Stepwise substitutions in a nanobody against thioredoxin

The target is a thioredoxin from Desulfohalobiaceae, a small protein that reduces disulfide bonds using a pair of cysteines. The binding site is a patch of loops and neighboring helices beside that pair, and the binder is a nanobody (VHH). All structures and outcomes here are computed predictions, not experimental measurements.

Target sequence: MRTGEHGAEIKDLIASGVTLLDFSASWCGPCKAVEPVIEQLSQSYAGKAVIKKIDIDQHRDLAVQMGIQSVPTLIVFKDGQEKKRLIGAQSKDALQKALDAALS

Starting nanobody: QVQLQESGGGLVQPGGSLRLSCAASGSPISGNVAGWYRQAPGKQREPVAISPSVGNLKYAEPVKGRFTISRDNAQNKVYLQMNSLKPEDTAVYYCWLYVEATGRISWGQGTQVTVSS

This is the structural model for those sequences.
Amino acid sequence: MRTGEHGAEIKDLIASGVTLLDFSASWCGPCKAVEPVIEQLSQSYAGKAVIKKIDIDQHRDLAVQMGIQSVPTLIVFKDGQEKKRLIGAQSKDALQKALDAALS
Amino acid sequence: QVQLQESGGGLVQPGGSLRLSCAASGSPISGNVAGWYRQAPGKQREPVAISPSVGNLKYAEPVKGRFTISRDNAQNKVYLQMNSLKPEDTAVYYCWLYVEATGRISWGQGTQVTVSS
Repeated sequence: MRTGEHGAEIKDLIASGVTLLDFSASWCGPCKAVEPVIEQLSQSYAGKAVIKKIDIDQHRDLAVQMGIQSVPTLIVFKDGQEKKRLIGAQSKDALQKALDAALS
Repeated sequence: QVQLQESGGGLVQPGGSLRLSCAASGSPISGNVAGWYRQAPGKQREPVAISPSVGNLKYAEPVKGRFTISRDNAQNKVYLQMNSLKPEDTAVYYCWLYVEATGRISWGQGTQVTVSS
């Protein structure tokens, strides 16, 4: 693990298990609507999936690497493989379905 | 589709000034979020300045008081006025635009700024 390298940390994070990345920005109004849903899912999926918010201003190179062209964009990974990409603000139900599909 | 073209970079002595320009096409800048980021050799890209659709302009700490972001909505351009330049400001500078209606982000190709004595 490279200390101080944000992209390297995230690549390790998604390499195994189920991970939800929430690409967002502080200047993104619709991203604010997703924040409480992300917090709820982090609690209810503790031990089952890793859920992490990615600020594209702090992780610009990762956002380019992942092909992020809009925010919010939410991506579910399983064992390093992208399983679902959800564009725009998402309901809790939509994100739960995506996470549960990757966990099954 | 949105296209962004930066210009105004170059070589300048420490203490000097440059004005970067970013011409946008395919979407108005009015009503949207625009900004600048930079990438110095061997470093990750970092934010420089943000002009949000509503609210106050935002600046990265190293450039506060020296750089000013502004817009010309009629010409559809975003500017970065850079004063009191230092060698550590040497980087490729990129503009970007976030279109509120679509949620899409566009990035420019960059313009080189070199501050050297």

Numbering is sequential along each chain. At the start, the target's Trp27 meets binder Val33 in CDR1, Ile50 in CDR2, and Trp96 and Tyr98 in CDR3. Binder residues 103 to 105, also in CDR3, run along the target loop of Gln69, Ser70 and Val71, while the framework faces the target's helical Arg60 and Asp61. Each step makes one substitution in the parent sequence, the best design so far, and is judged against it.

In step 1, Arg104 to Tyr in the binder's CDR3 has a neutral influence on predicted binding. Arginine's hydrogen bond to target Gln69 gives way to ring contacts with Gln69 and Ser70, while binder Ile105 loses touch with Ser70. Gains and losses may cancel, and the parent sequence stays.

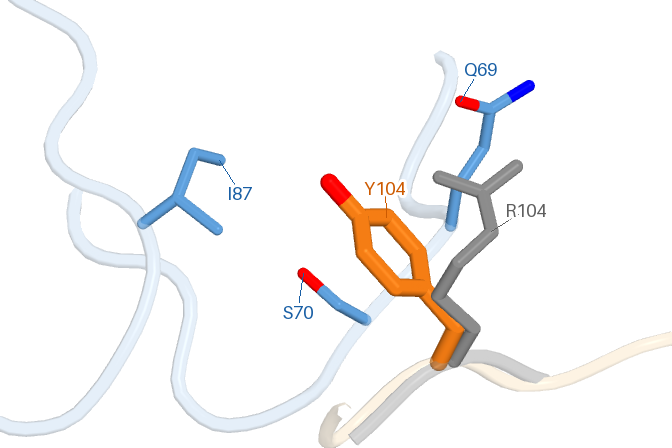
Arg104 to Tyr, with the old side chain in gray, the new one in orange, and target Gln69, Ser70 and Ile87 in blue. These views use one predicted model apiece and draw its polar contacts as dashes; the text follows the consensus of the predictions, so the two can differ.

Step 2 changes Tyr98 to Pro, which in silico should lower affinity sharply. Tyrosine lies against target Trp27 and Val71, whereas the variant cannot be placed reliably. Proline removes the aromatic ring and constrains the CDR3 backbone, and either could be responsible. Tyr98 stays.

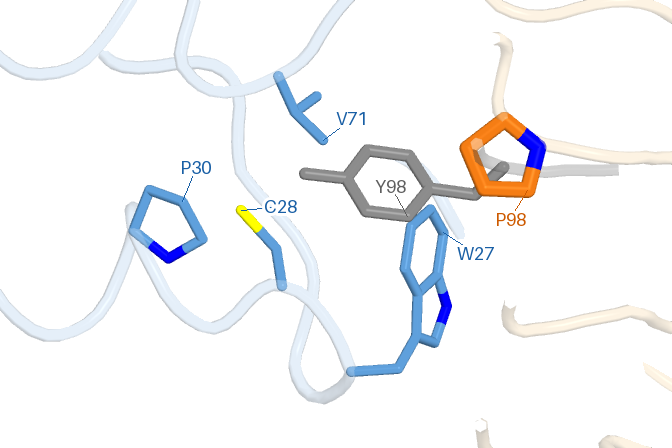
Tyr98 to Pro, laid onto the earlier pose, with target Trp27, Cys28, Pro30 and Val71.

In step 3, the predicted effect of Gly103 to Thr on binding is positive. Glycine offers only a backbone hydrogen bond to target Val71. Threonine keeps it, rests against target Pro30 and adds hydrogen bonds to Ser70, although binder Ile105 loses its Ser70 contact. A small side chain may both fill space and steady a flexible loop. Thr103 joins the parent sequence.

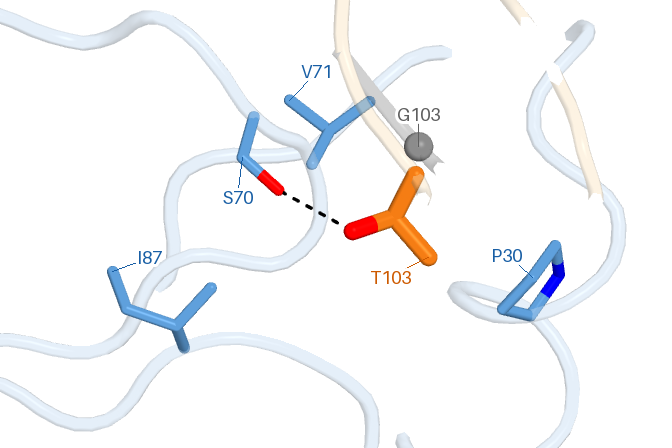
Gly103 to Thr beside target Pro30, Ser70, Val71 and Ile87.

The short version for step 4, Thr103 to Asn: much worse binding is expected. The backbone bond to target Val71 survives, but the Pro30 and Ser70 contacts disappear, which suggests that this parent depends on threonine's fit. Thr103 stays.

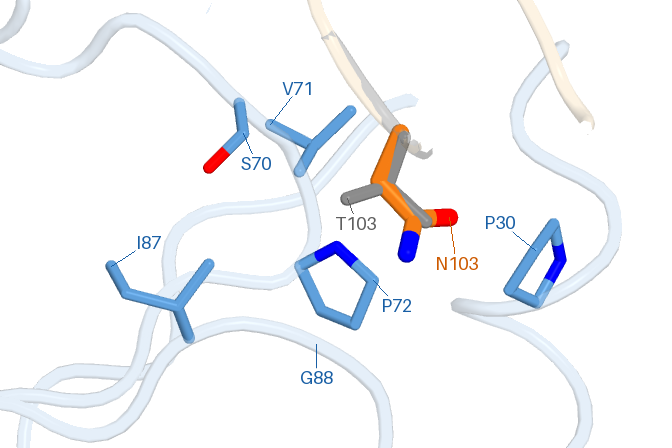
Thr103 to Asn among target Pro30, Ser70, Val71 and Gly88.

In step 5, Ile105 to Thr in CDR3 strongly disfavors modelled binding. Isoleucine touches target Trp27 and Val71 while its backbone pairs with that of Gln69. The variant has no dependable pose, but a smaller, more polar side chain probably suits those nonpolar neighbors poorly. Ile105 is retained.

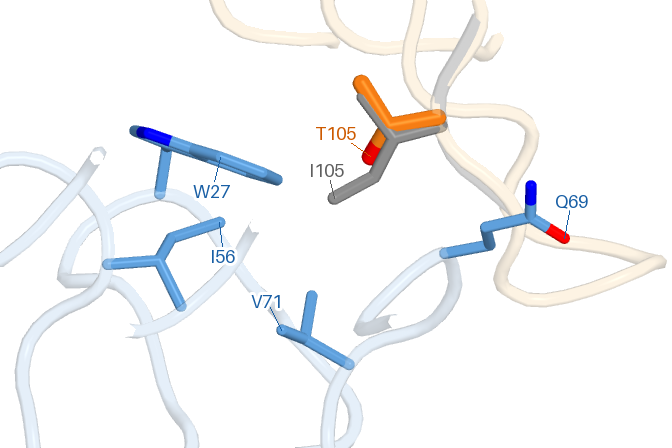
Ile105 to Thr, laid onto the earlier pose, with target Trp27, Ile56, Gln69 and Val71.

Step 6 tries Arg104 to Tyr with Thr103 in place, and in silico it should raise affinity. The hydrogen bond to target Gln69 is replaced by ring contacts with Gln69, Ser70 and, this time, Ile87. A close approach of like charges, binder Arg45 and target Arg60, also disappears. Threonine may help position the ring. Tyr104 is carried forward.

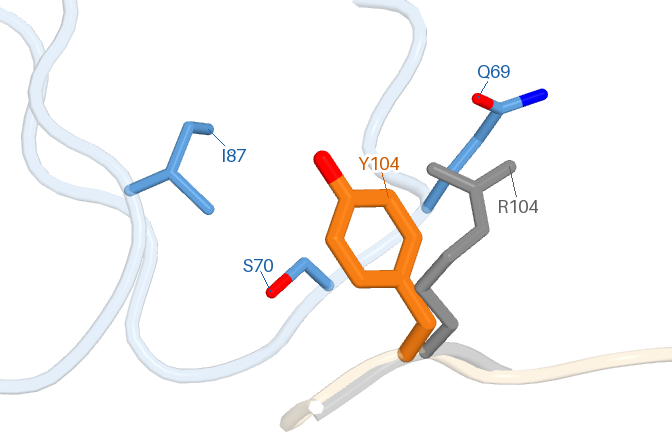
Arg104 to Tyr beside target Gln69, Ser70 and Ile87.

In step 7, the computed effect of Lys58 to Arg in CDR2 is neutral. Both side chains hydrogen-bond to target Ser26, and arginine also reaches Trp27. The added contact brings no evident benefit, so Lys58 remains.

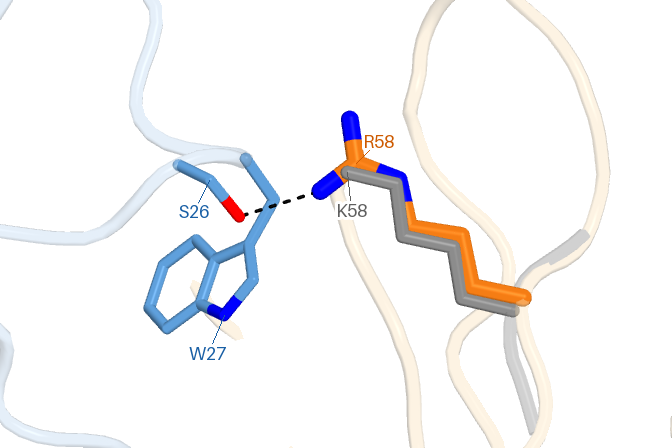
Lys58 to Arg near target Ser26 and Trp27.

For step 8, Thr102 to Gln in CDR3, the prediction is much worse binding. Threonine has no consistent target contact, and glutamine only grazes target Ser70. Binder Tyr104 loses contact with target Ile87, but these small changes do not explain so large a drop. The substitution is discarded.

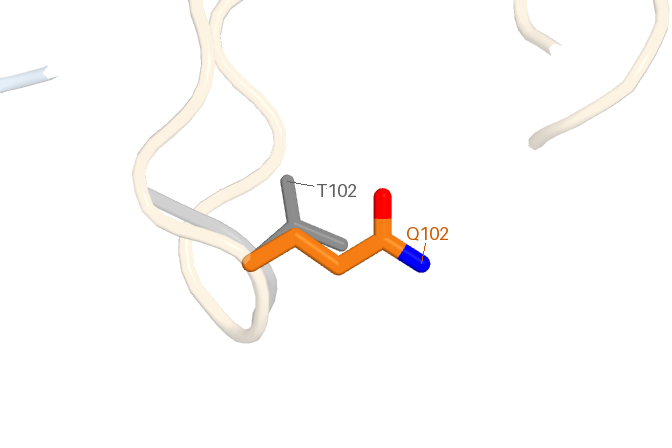
Thr102 to Gln, with no target residue close enough to draw.

In step 9, Trp96 to Leu at the base of CDR3 favors predicted binding. Both residues lie against target Trp27. With leucine, framework Tyr37 gains a hydrogen bond to Trp27 and contact with target Asp57, while binder Lys58 loses its bond to target Ser26. The smaller hydrophobic side chain may let the framework settle closer. Leu96 enters the parent sequence.

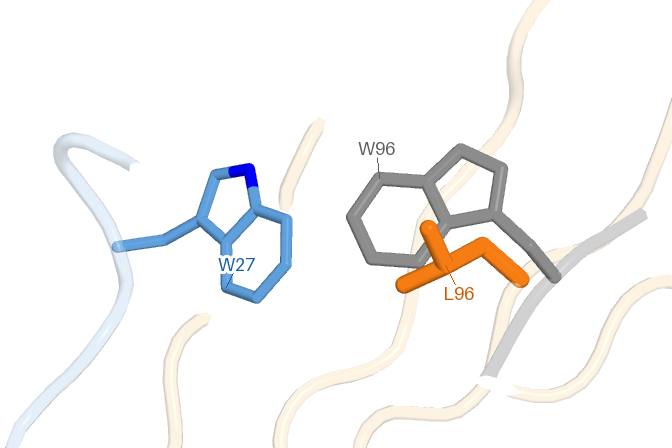
Trp96 to Leu beside target Trp27.

Step 10 changes Ile50 to Pro in CDR2, which in silico should lower affinity. Proline still touches target Trp27, as isoleucine does, but framework Gln44 loses contact with target Arg60. Proline may distort the local backbone and subtly alter how the binder sits. Ile50 stays.

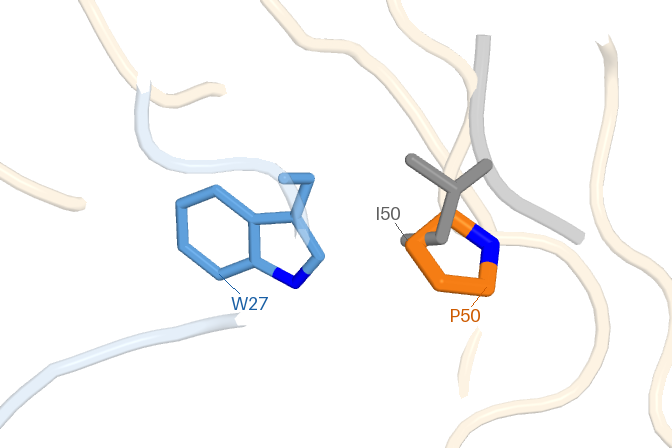
Ile50 to Pro beside target Trp27.

In step 11, the modelled effect of Thr103 to Ser is neutral. Serine keeps the backbone bond to target Val71 but gives up threonine's contacts with Pro30 and Ser70. Binder Glu100 now meets Pro30 and may compensate. The parent sequence is unchanged.

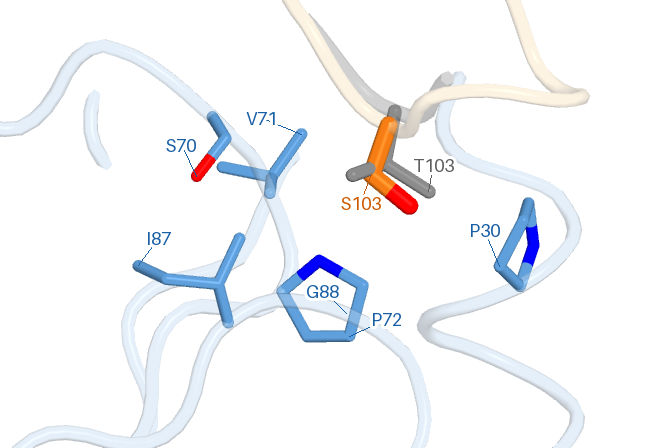
Thr103 to Ser among target Pro30, Ser70, Val71 and Gly88.

The short version for step 12, Thr103 to Asn in the current parent: likely no change in predicted binding. Asparagine again keeps the bond to target Val71 and loses Pro30 and Ser70, but now it touches target Gly88, and binder Glu100 covers Pro30. With Leu96 and Tyr104 present, the interface seems to absorb a substitution that is costly in step 4. Thr103 remains.

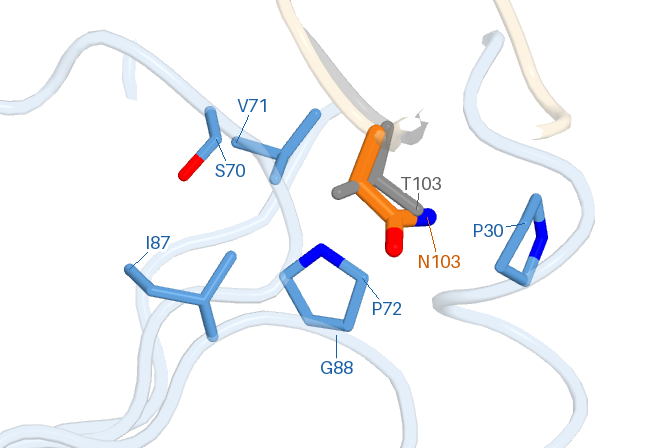
Thr103 to Asn with target Pro30, Ser70, Val71 and Gly88.

In step 13, Lys58 to Arg has a neutral influence on computed binding. Lysine now makes no steady contact, whereas arginine hydrogen-bonds to target Ser26, including its backbone, and leans on Trp27. Extra contacts need not make a better design, and Lys58 is kept.

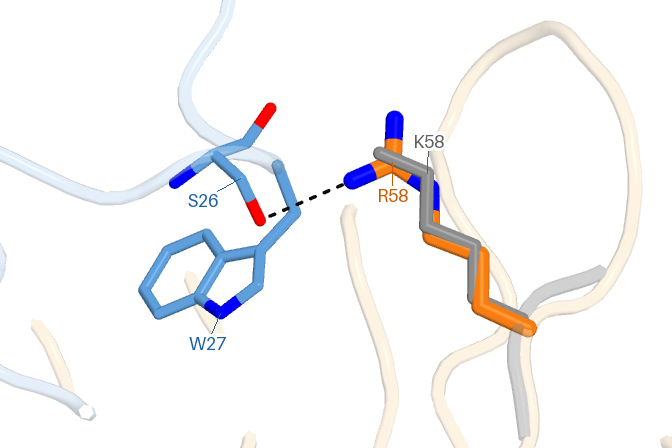
Lys58 to Arg with target Ser26 and Trp27.

Step 14 changes Tyr104 to Ser, which in silico should not alter affinity. The ring spans target Gln69, Ser70 and Ile87, while serine only brushes the first two. That packing appears dispensable in this parent, though Tyr104 stays.

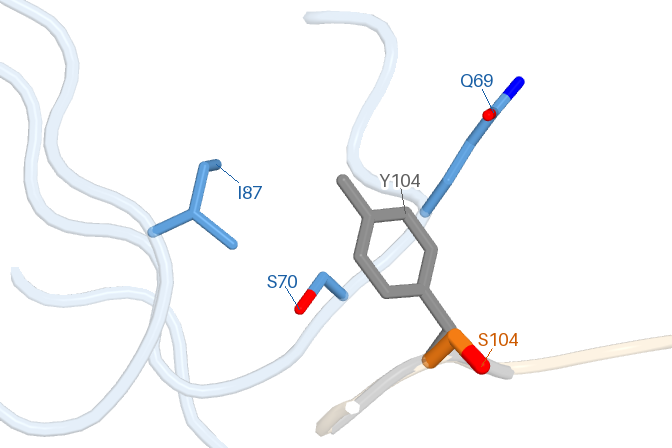
Tyr104 to Ser near target Gln69, Ser70 and Ile87.

In step 15, the predicted effect of Tyr98 to Glu is strongly negative. Tyrosine contacts target Trp27, Cys28, Pro30 and Val71 and hydrogen-bonds to the Val71 backbone. Glutamate retains only Pro30, and the binder shifts: among other rearrangements, its Val33 leaves Trp27 and its Tyr37 packs against Trp27 instead of target Asp57. A charge is probably unwelcome on this largely nonpolar surface. Tyr98 is retained.

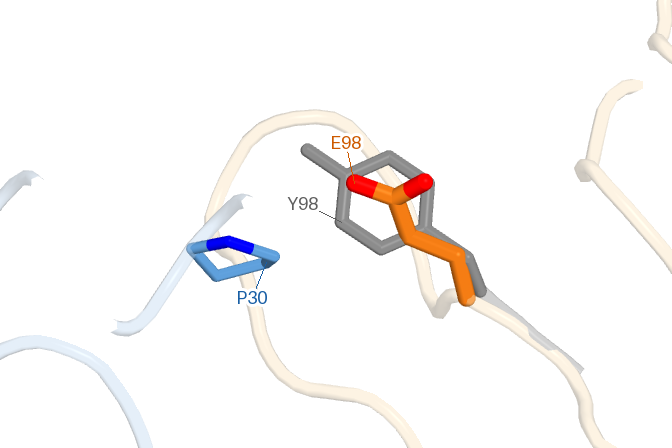
Tyr98 to Glu near target Pro30, with the old binder laid onto the new pose.

For step 16, Thr102 to Ser, the prediction is little or no change in binding. Both small hydroxyl side chains merely skim target Ser70, so threonine's methyl group seems to matter little. Thr102 stays.

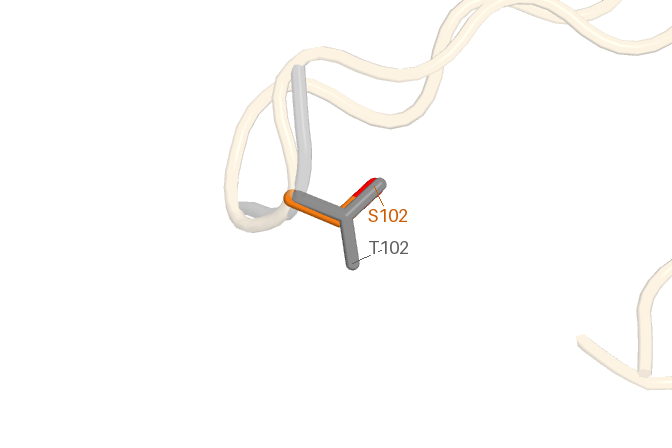
Thr102 to Ser, with no target residue near enough to show.

In step 17, Tyr98 to Val strongly disfavors modelled binding, and the variant finds no reliable placement. Valine is hydrophobic but probably too short to span target Trp27, Cys28, Pro30 and Val71, and its side chain cannot hydrogen-bond to the Val71 backbone. Tyr98 remains.

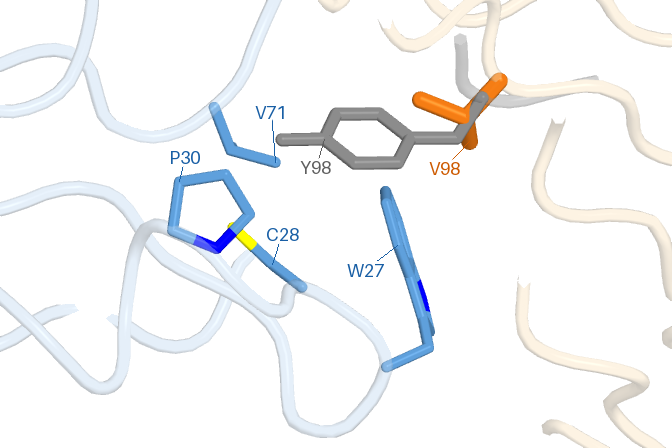
Tyr98 to Val with target Trp27, Cys28, Pro30 and Val71.

Step 18 changes Tyr104 to Phe, which in silico should leave affinity about the same. Phenylalanine covers the same target residues, Gln69, Ser70 and Ile87, suggesting that the hydroxyl adds little. The parent sequence stands.

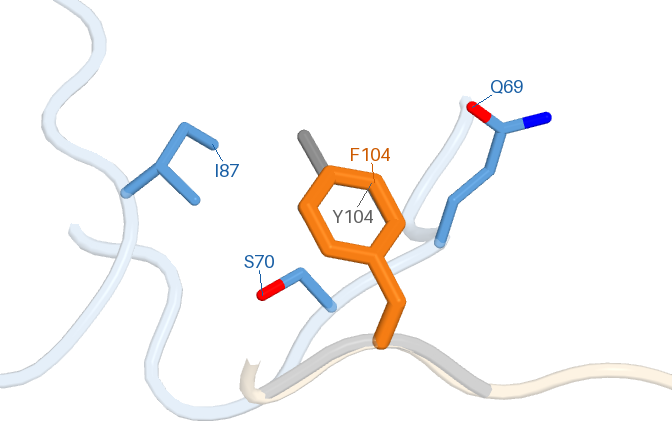
Tyr104 to Phe beside target Gln69, Ser70 and Ile87.

In step 19, the computed effect of Tyr104 to Arg, a return to the starting residue, is neutral. A hydrogen bond to target Gln69 replaces the ring contacts, and binder Thr103 loses a bond to target Ser70. Tyrosine's advantage in step 6 seems to fade once Leu96 is present. Tyr104 is kept.

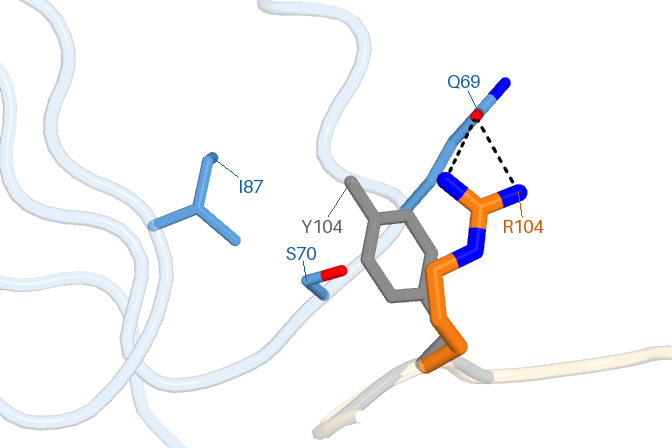
Tyr104 to Arg beside target Gln69, Ser70 and Ile87.

The best design combines Trp96 to Leu, Gly103 to Thr and Arg104 to Tyr. Its predicted binding is far better than that of the starting nanobody, and its interface is modelled with confidence.

Final sequence: QVQLQESGGGLVQPGGSLRLSCAASGSPISGNVAGWYRQAPGKQREPVAISPSVGNLKYAEPVKGRFTISRDNAQNKVYLQMNSLKPEDTAVYYCLLYVEATTYISWGQGTQVTVSS

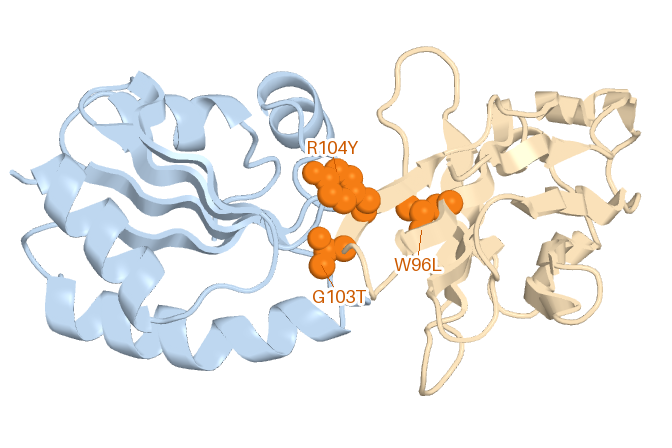
The final complex, with the target in pale blue, the binder in pale orange and the side chains that differ from the start as orange spheres.

The predictions favor a binder that surrounds the target's Trp27 and Val71 with nonpolar side chains. Tyr98 appears central, supplying both an aromatic ring and a hydrogen bond to the target backbone, and Ile105 supplies hydrophobic bulk alongside it. Binder Val33, Ile50 and Leu96 complete the cover over Trp27, with leucine preferred to tryptophan at 96. In the framework, Tyr37, Gln44, Arg45 and Pro47 meet the target patch of Asp57, Arg60 and Asp61, though no substitution tests them.

Along the target loop, the favored designs pair the backbones of binder positions 103 and 105 with target Val71 and Gln69. Threonine is the dependable choice at 103, with serine and asparagine matching it in the final background. There, position 104 accepts tyrosine, phenylalanine, serine or arginine, position 58 lysine or arginine, and position 102 threonine or serine. The predictions argue against proline, glutamate or valine at 98, threonine at 105, glutamine at 102 and proline at 50. They also favor retesting substitutions at 103 and 104 whenever the parent sequence changes, since their effects depend on the rest of the binder.